Engineer: This site on a Peptidase C39-like domain-containing protein from Actinomycetes mixes acidic side chains with histidines and exposed hydrophobic groups. How can a minibinder cover the oily parts while satisfying the polar ones?

The target is: MSIQWQDNGYTFYGKESLPLTARMQDPGSMECWAFCLGAVAGLPWSTVATHTALGDLTHGQNTANTNLLVERLNQLPGGPTLRLPARWYSPDWDGNKLRQMFPAAVAIDHHFVVALAIGKALGQPDAVRYWDPADAQIHTVTVDRFRQDFNPEFSVTRV

The starting binder is: MIEYDLKGKVFRFNIRGRDYEAEVLSVIRRRSGMLHILLRFNGRDIFWPVYYNEKTDEFEVRLGGRELRFPSSEPIEDIVRRVARRIVEVLTQ

Computed backbone of the complex, before any changes:
């Protein structure tokens, strides 16, 4: 459920947890991009993976390959409406914008994570709550730490 | 950020009676202490993050439902080899 909540002095905007369809699966689930896009789209990761014949995101994330995948997913009958790749975060976004832009499948070098929410606190750097399909864990770090660790490039979100 | 001198290293594993190879494309330690491991296996480039636990001074990774932990004092090549072996085990089961 998407709303806002308080945690450790922060107000978070976005989602507290993943939808059921986004849970990391053991063995053979090295498809981080498919898990993350599926989580945002509300699709099983295997459905997302089936539509990657045109682009292999595991060899490098680029906007063109991700655009093609998003366009294909948007064409599925009864499927999601996903926004094309865009900036994943701005410090100027207010709570209404943050609730619209999260959860987001965030592309990093050879990997994807789901940014669930952004935390705001007076006098503190913003925080990001994210889920990493690699360890199936939720992490909360400052946005600056997240940028230093992952150098995030773009995100995919659902309308 | 530190890039380890492991690019091009080929690890060979015997797993369930079969021989496999995985090539290291990069190993980077981020400022947070996290390792980023990039491998090539069977024509695929496979990224895996290994998180660093500051409280225990250990690297931690979950792969295929199994958790691995390594003291940070362990040689980085040995850590990377064991992570790579686990990745190959998961991908070949």
């Amino acid at each position: 459920m998407s709303i806002q909540w308080q945690d450790n002095g922060y107000t978070f905007y976005g989602k507290e947890s993943l939808p059921l369809t986004a849970r990391m699966q053991d063995p053979g689930s090295m498809e981080c991009w498919a898990f993350c896009l599926g989580a945002v789209a509300g699709l099983p990761w295997s459905t997302v993976a089936t539509h990657t014949a045109l682009g292999d995101l595991t060899h490098g994330q680029n906007t063109a390959n991700t655009n093609l995948l998003v366009e294909r997913l948007n064409q599925l009958p009864g499927g999601p409406t996903l926004r094309l790749p865009a900036r994943w975060y701005s410090p100027d976004w207010d709570g209404n914008k943050l609730r619209q832009m999260f959860p987001a499948a965030v592309a990093i070098d050879h990997h994807f994570v789901v940014a669930l929410a952004i935390g705001k606190a007076l006098g503190q750097p913003d925080a990001v709550r994210y889920w990493d399909p690699a360890d199936a864990q939720i992490h909360t770090v400052t946005v600056d730490r997240f940028r230093q660790d992952f150098n995030p490039e773009f995100s995919v979100t659902r309308v | 950020m530190i890039e380890y001198d492991l690019k091009g290293k080929v690890f060979r594993f015997n797993i369930r009676g079969r021989d496999y190879e995985a090539e290291v494309l990069s190993v980077i330690r981020r400022r947070s202490g996290m390792l980023h491991i990039l491998l090539r296996f069977n024509g695929r480039d496979i990224f895996w993050p290994v998180y660093y636990n500051e409280k225990t001074d250990e690297f931690e990774v979950r792969l295929g439902g199994r958790e691995l932990r390594f003291p940070s004092s362990e040689p980085i090549e040995d850590i990377v080899r064991r992570v790579a072996r686990r990745i190959v085990e998961v991908l070949t089961q």

Analyst: The structures here are modeled, so every effect on binding is a prediction. Each trial changes the parent, the best binder so far.

Engineer: The first trial changes M to V at position 34, F to H at 47 and G to N at 64. M34 rests on target D149 and F150, F47 on target H110 and H111; G64 has no steady contact. Is predicted affinity gained or lost?

Analyst: Much is predicted to be lost, and no reliable pose emerges. Valine is shorter and histidine more polar, so either could weaken packing.

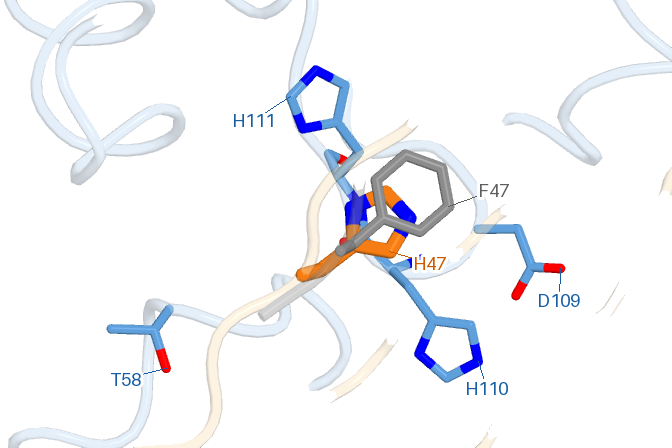
F to H at binder position 47 near target H110 and H111, with the old side chain gray, the new orange and target residues blue. The close-ups each come from a single predicted structure, whose polar contacts are dashed; some don't hold up in repeat predictions, and the text doesn't count them.

Engineer: Next come R to F at 30 and V to L at 90. R30 hydrogen-bonds to the backbone of target Q148 and D149; V90 touches target M30. Harmful or helpful?

Analyst: Very harmful, the prediction suggests, with no dependable placement. Phenylalanine cannot donate those hydrogen bonds, though the leucine may contribute.

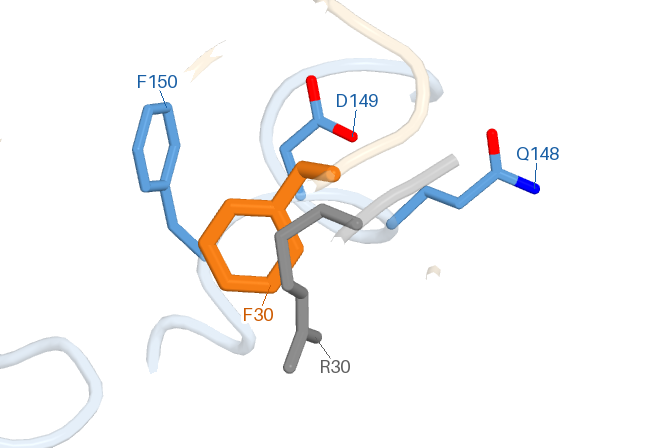
R to F at 30, near target Q148, D149 and F150.

Engineer: Take M to A at 34, against target D149 and F150, with Y to R at 51. Y51 hydrogen-bonds to target Y130 and D132 and touches D135 and H139. Is weaker binding predicted?

Analyst: Yes, far weaker binding is predicted, and the pose is uncertain. Alanine may leave target F150 uncovered, but the two effects cannot be separated.

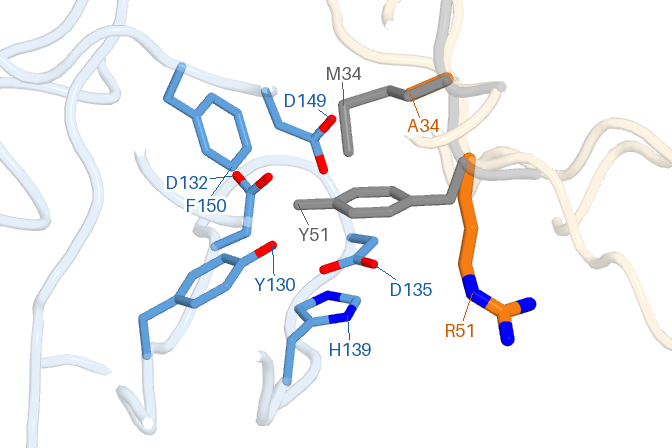
Y to R at 51 and M to A at 34, overlaid on the parent's pose near target D132, D135 and F150.

Engineer: What is your estimate for D to S at 45, F to N at 47 and Y to N at 51? D45 grazes target H59 and H110, while the rings meet target histidines.

Analyst: Binding weakens greatly, by this computed estimate, with no convincing arrangement. Two small amides probably cannot fill the space of two aromatic rings.

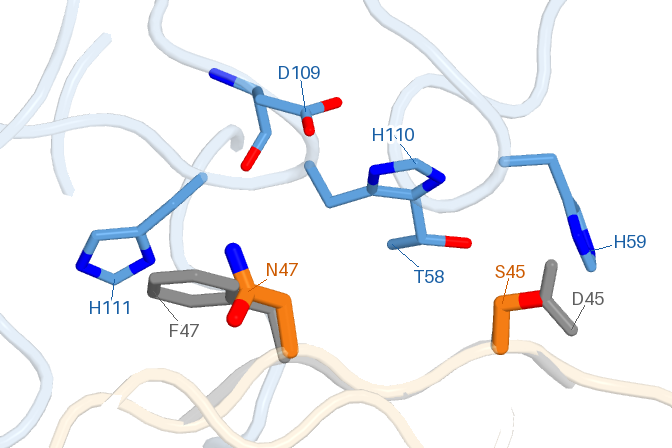
F to N at 47 and D to S at 45, overlaid on the parent's pose near target H59, H110 and H111.

Engineer: Would you expect F to L at 47, beside target H110 and H111, to help, together with E to D at 54, which lacks a steady partner?

Analyst: No, they are expected to hinder engagement severely, leaving the pose unresolved. Histidine, asparagine and leucine have each fared badly here, hinting that phenylalanine's broad hydrophobic face matters, though none came alone.

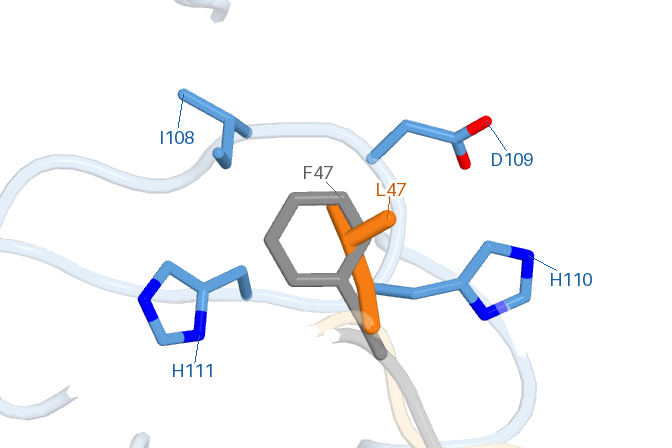
F to L at 47, near target H110 and H111.

Engineer: Does modeled affinity rise or fall with H to R at 36 and G to N at 43? H36 hydrogen-bonds to target D149's backbone and leans on F150; G43 skims target H59.

Analyst: Predicted affinity falls sharply, with no trustworthy pose. Arginine may be too long to reproduce histidine's fit, or the loop may need glycine's flexibility.

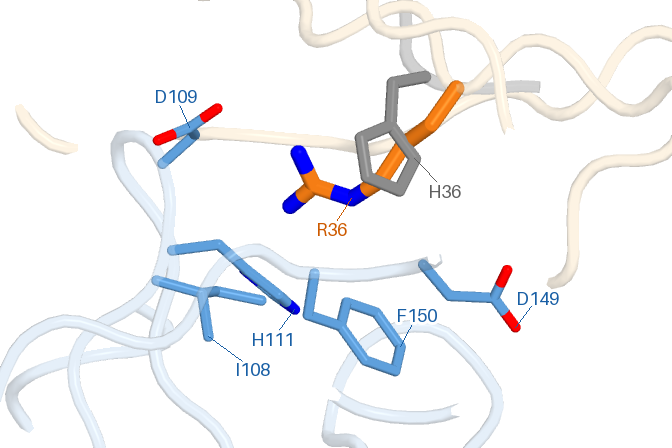
H to R at 36, near target H111, D149 and F150.

Engineer: Are Y to F at 51 and V to I at 90 harmful or helpful? Y51 bonds to target Y130 and D132, and V90 meets target M30.

Analyst: Very harmful, apparently; the model cannot place the binder reliably. Removing the hydroxyl plausibly strands its polar partners, although isoleucine could also interfere.

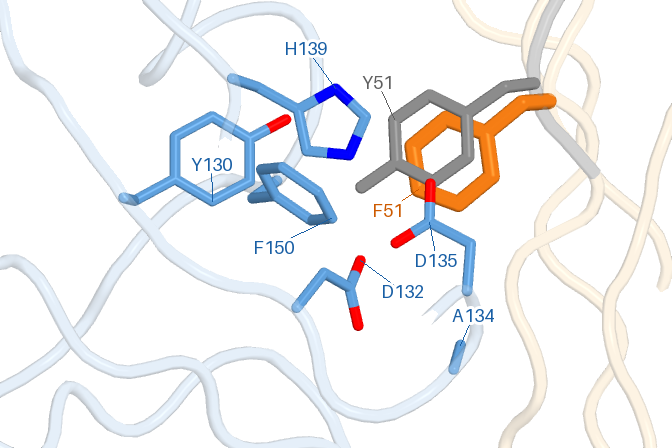
Y to F at 51, near target Y130, D132 and H139.

Engineer: Consider A to V at 22 and V to L at 61, strand residues without steady target contacts. Is weaker binding expected?

Analyst: No, better binding is predicted, and this becomes the parent. Both remain off the interface, while binder R62 gains contact with target Q137. Larger side chains might firm up the fold, but the contacts explain little.

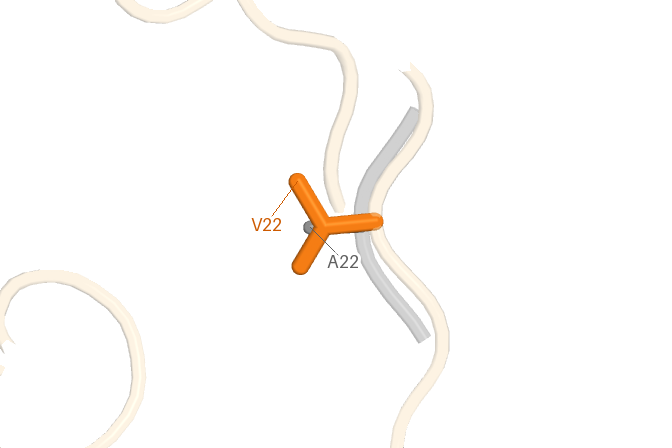
A to V at 22, with no target residue close enough to draw.

Engineer: How do you estimate R to Y at 31, I to M at 46 and W to Q at 48? R31 brushes target Q148, I46 has no steady partner, and W48 covers target M30 and A134.

Analyst: They weaken binding greatly, by this prediction, and no clear pose remains. Glutamine sacrifices hydrophobic surface, but either other change could be responsible.

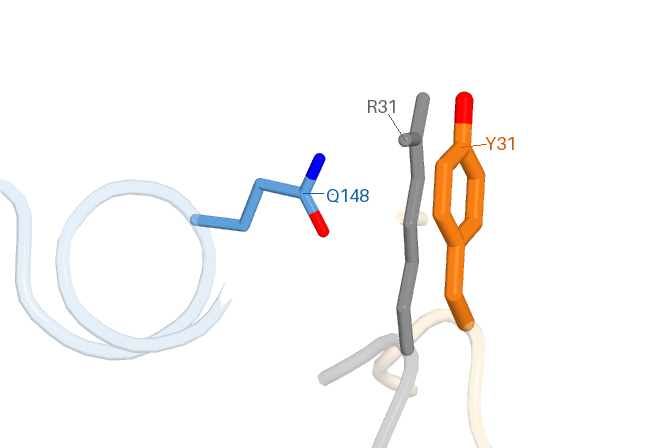
R to Y at 31, overlaid on the parent's pose near target Q148.

Engineer: Would W to M at 48 and Y to R at 51 help? W48 lies on target M30 and A134; Y51 bonds to target Y130 and D132.

Analyst: Yes, they are expected to help, and both carry forward. The pose shifts. M48 retains target A134, while R51 forms salt bridges with target D132 and D135 and hydrogen bonds with Y130 and H139. Binder D45 and F47 gain target H59 and F150 respectively, though R62 loses target Q137.

A positive charge plausibly suits the paired aspartates. Its earlier poor showing may reflect the alanine at 34, or a need for methionine at 48.

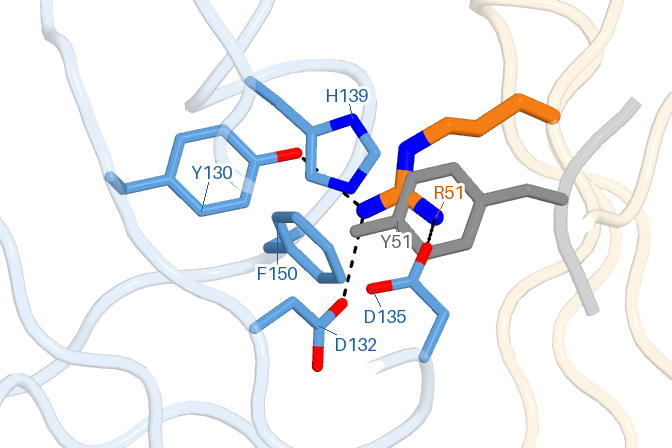
Y to R at 51, near target Y130, D132, D135 and H139.

Engineer: Now R to Y at 44 and E to K at 54. R44 forms a salt bridge with target E31, and E54 grazes target R145. Is computed affinity gained or lost?

Analyst: A large loss is predicted, with no settled pose. Tyrosine gives up the salt bridge, and lysine may repel target R145.

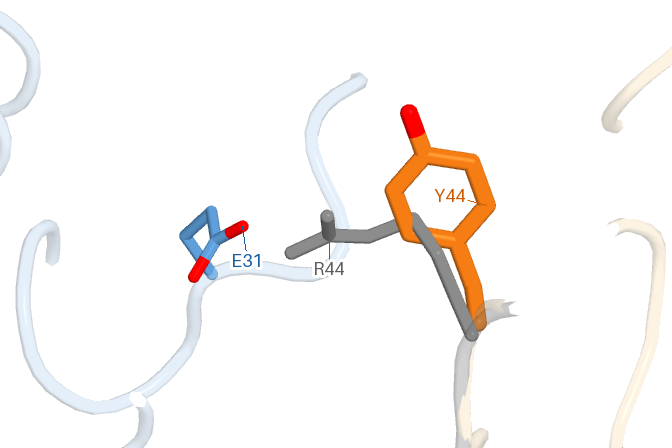
R to Y at 44, overlaid on the parent's pose near target E31.

Engineer: What about M to Q at 48, on target A134, and R to Y at 51, paired with target D132 and D135? Harmful or helpful?

Analyst: Harmful, according to the prediction. Q48 only brushes target S29 and A134. Y51 hydrogen-bonds to target Y130 and D132, but the salt bridges disappear. Lost charge pairing and thinner packing probably both count. Since a pose survives with Q48, the earlier collapse likely involved the changes at 31 or 46.

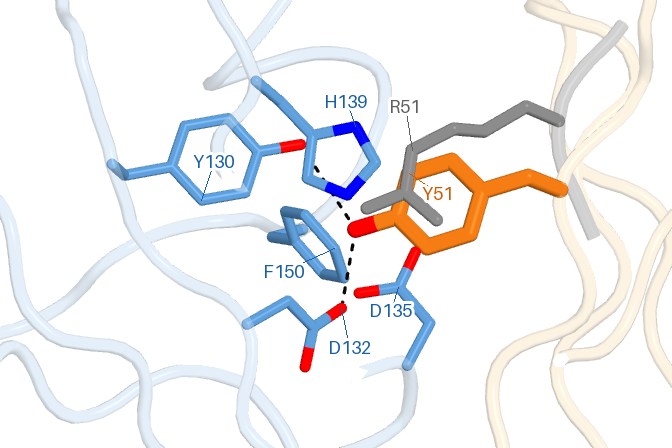
R to Y at 51, near target Y130, D132, D135 and H139.

Engineer: Take R to S at 31, L to H at 38 and L to I at 91. R31 has no steady contact, L38 touches target H110, and L91 target M30. Is this variant predicted to bind less well than the parent?

Analyst: No, better binding is expected, and all three enter the parent. S31 skims target Q148, H38 has no steady partner, and I91 settles against target D26 and P27. Binder R44 now pairs with target D26, I46 meets target G28, and F47 makes a backbone-to-backbone hydrogen bond with G28. A closer fit along this target loop may explain the gain, though no single change can claim it.

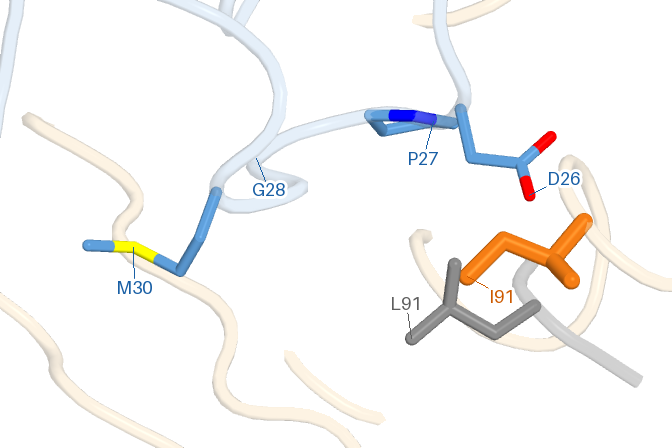
L to I at 91, near target D26, P27, G28 and M30.

Engineer: What is your estimate for S to H at 31, R to Y at 51 and I to M at 87? S31 and I87 lightly touch target Q148 and P27 respectively; R51 bridges target D132 and D135.

Analyst: Binding weakens greatly, by the modeled estimate, and placement becomes unreliable. Tyrosine again forfeits the charge, but it has supported a pose before, so the other changes may add to the damage.

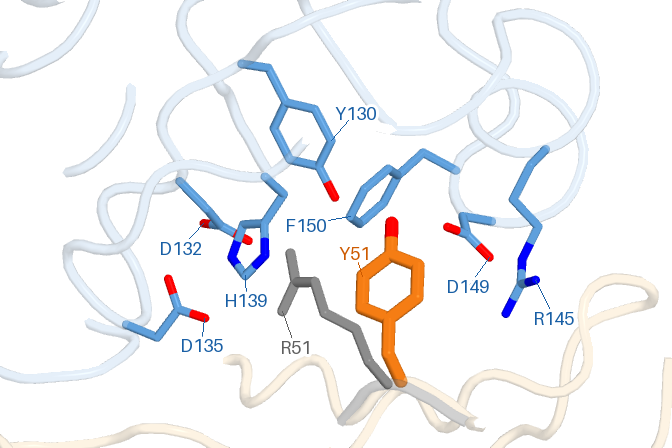
R to Y at 51, overlaid on the parent's pose near target D132, D135 and H139.

Engineer: Would L to G at 63 and V to P at 90 help? Both old residues touch target P27, and L63 also meets target D135.

Analyst: No, they are predicted to hinder engagement badly, with no credible pose. Glycine removes the packing side chain, and proline may disrupt the helix.

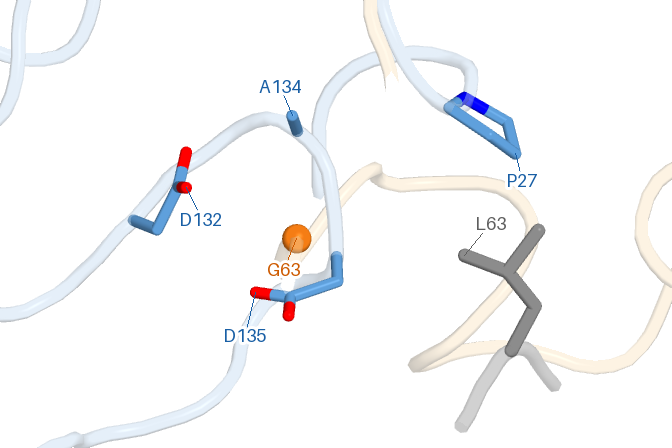
L to G at 63, overlaid on the parent's pose near target P27 and D135.

Engineer: Do we gain or lose predicted affinity with R to L at 51, R to L at 62 and I to L at 91? R51 pairs with target D132 and D135, R62 touches target Q137, and I91 target D26 and P27.

Analyst: The predicted loss is large, and the pose is indeterminate. Leucine at 51 offers the aspartates neither charge nor hydrogen bonds, a likely but unisolated cause.

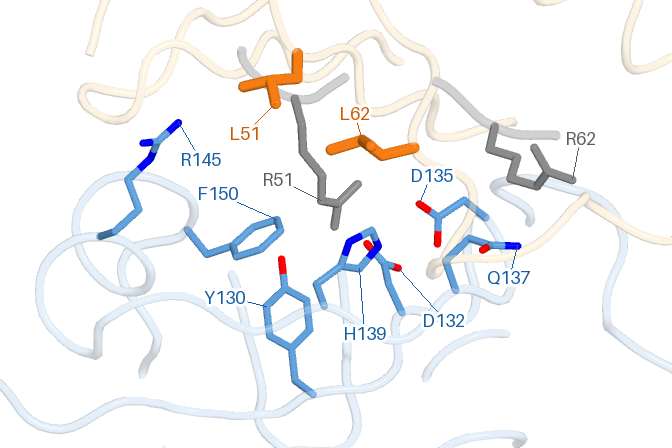
R to L at 51 and 62, overlaid on the parent's pose near target D132, D135 and Q137.

Engineer: Which design comes out best?

Analyst: The one carrying V22, S31, H38, M48, R51, L61 and I91. It is predicted to bind far better than the start, with a confidently modeled interface.

Its sequence is: MIEYDLKGKVFRFNIRGRDYEVEVLSVIRRSSGMLHIHLRFNGRDIFMPVRYNEKTDEFELRLGGRELRFPSSEPIEDIVRRVARRIVEVITQ

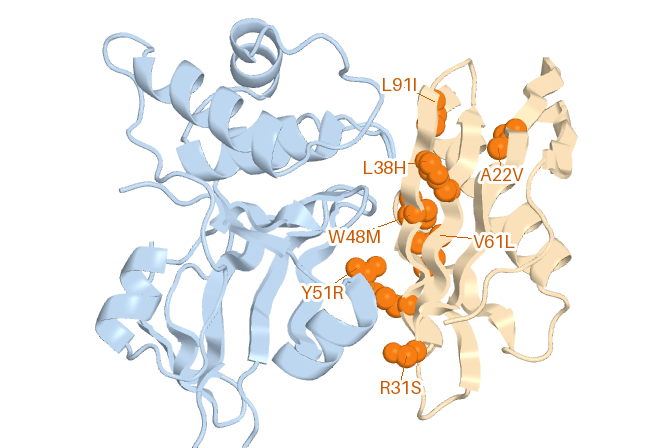
The final complex, with the target pale blue, the binder pale orange and side chains differing from the start as orange spheres.

Engineer: What does this target want from a binder?

Analyst: The predictions favor arginine at binder position 51 for target D132 and D135, and at 44 for target D26. They favor hydrogen bonders R30, S32 and H36 around target D149, with M34 covering target F150. Hydrophobic packing comes from F47 on target H111, M48 and P49 on target A134, and L63, V90 and I91 around target P27.

Because changes came in groups, each preference is an inference. The predictions discourage shortening 34 or 63, replacing phenylalanine at 47, putting proline in the helix, and removing the charges or hydrogen-bond donors that face the target's acidic residues.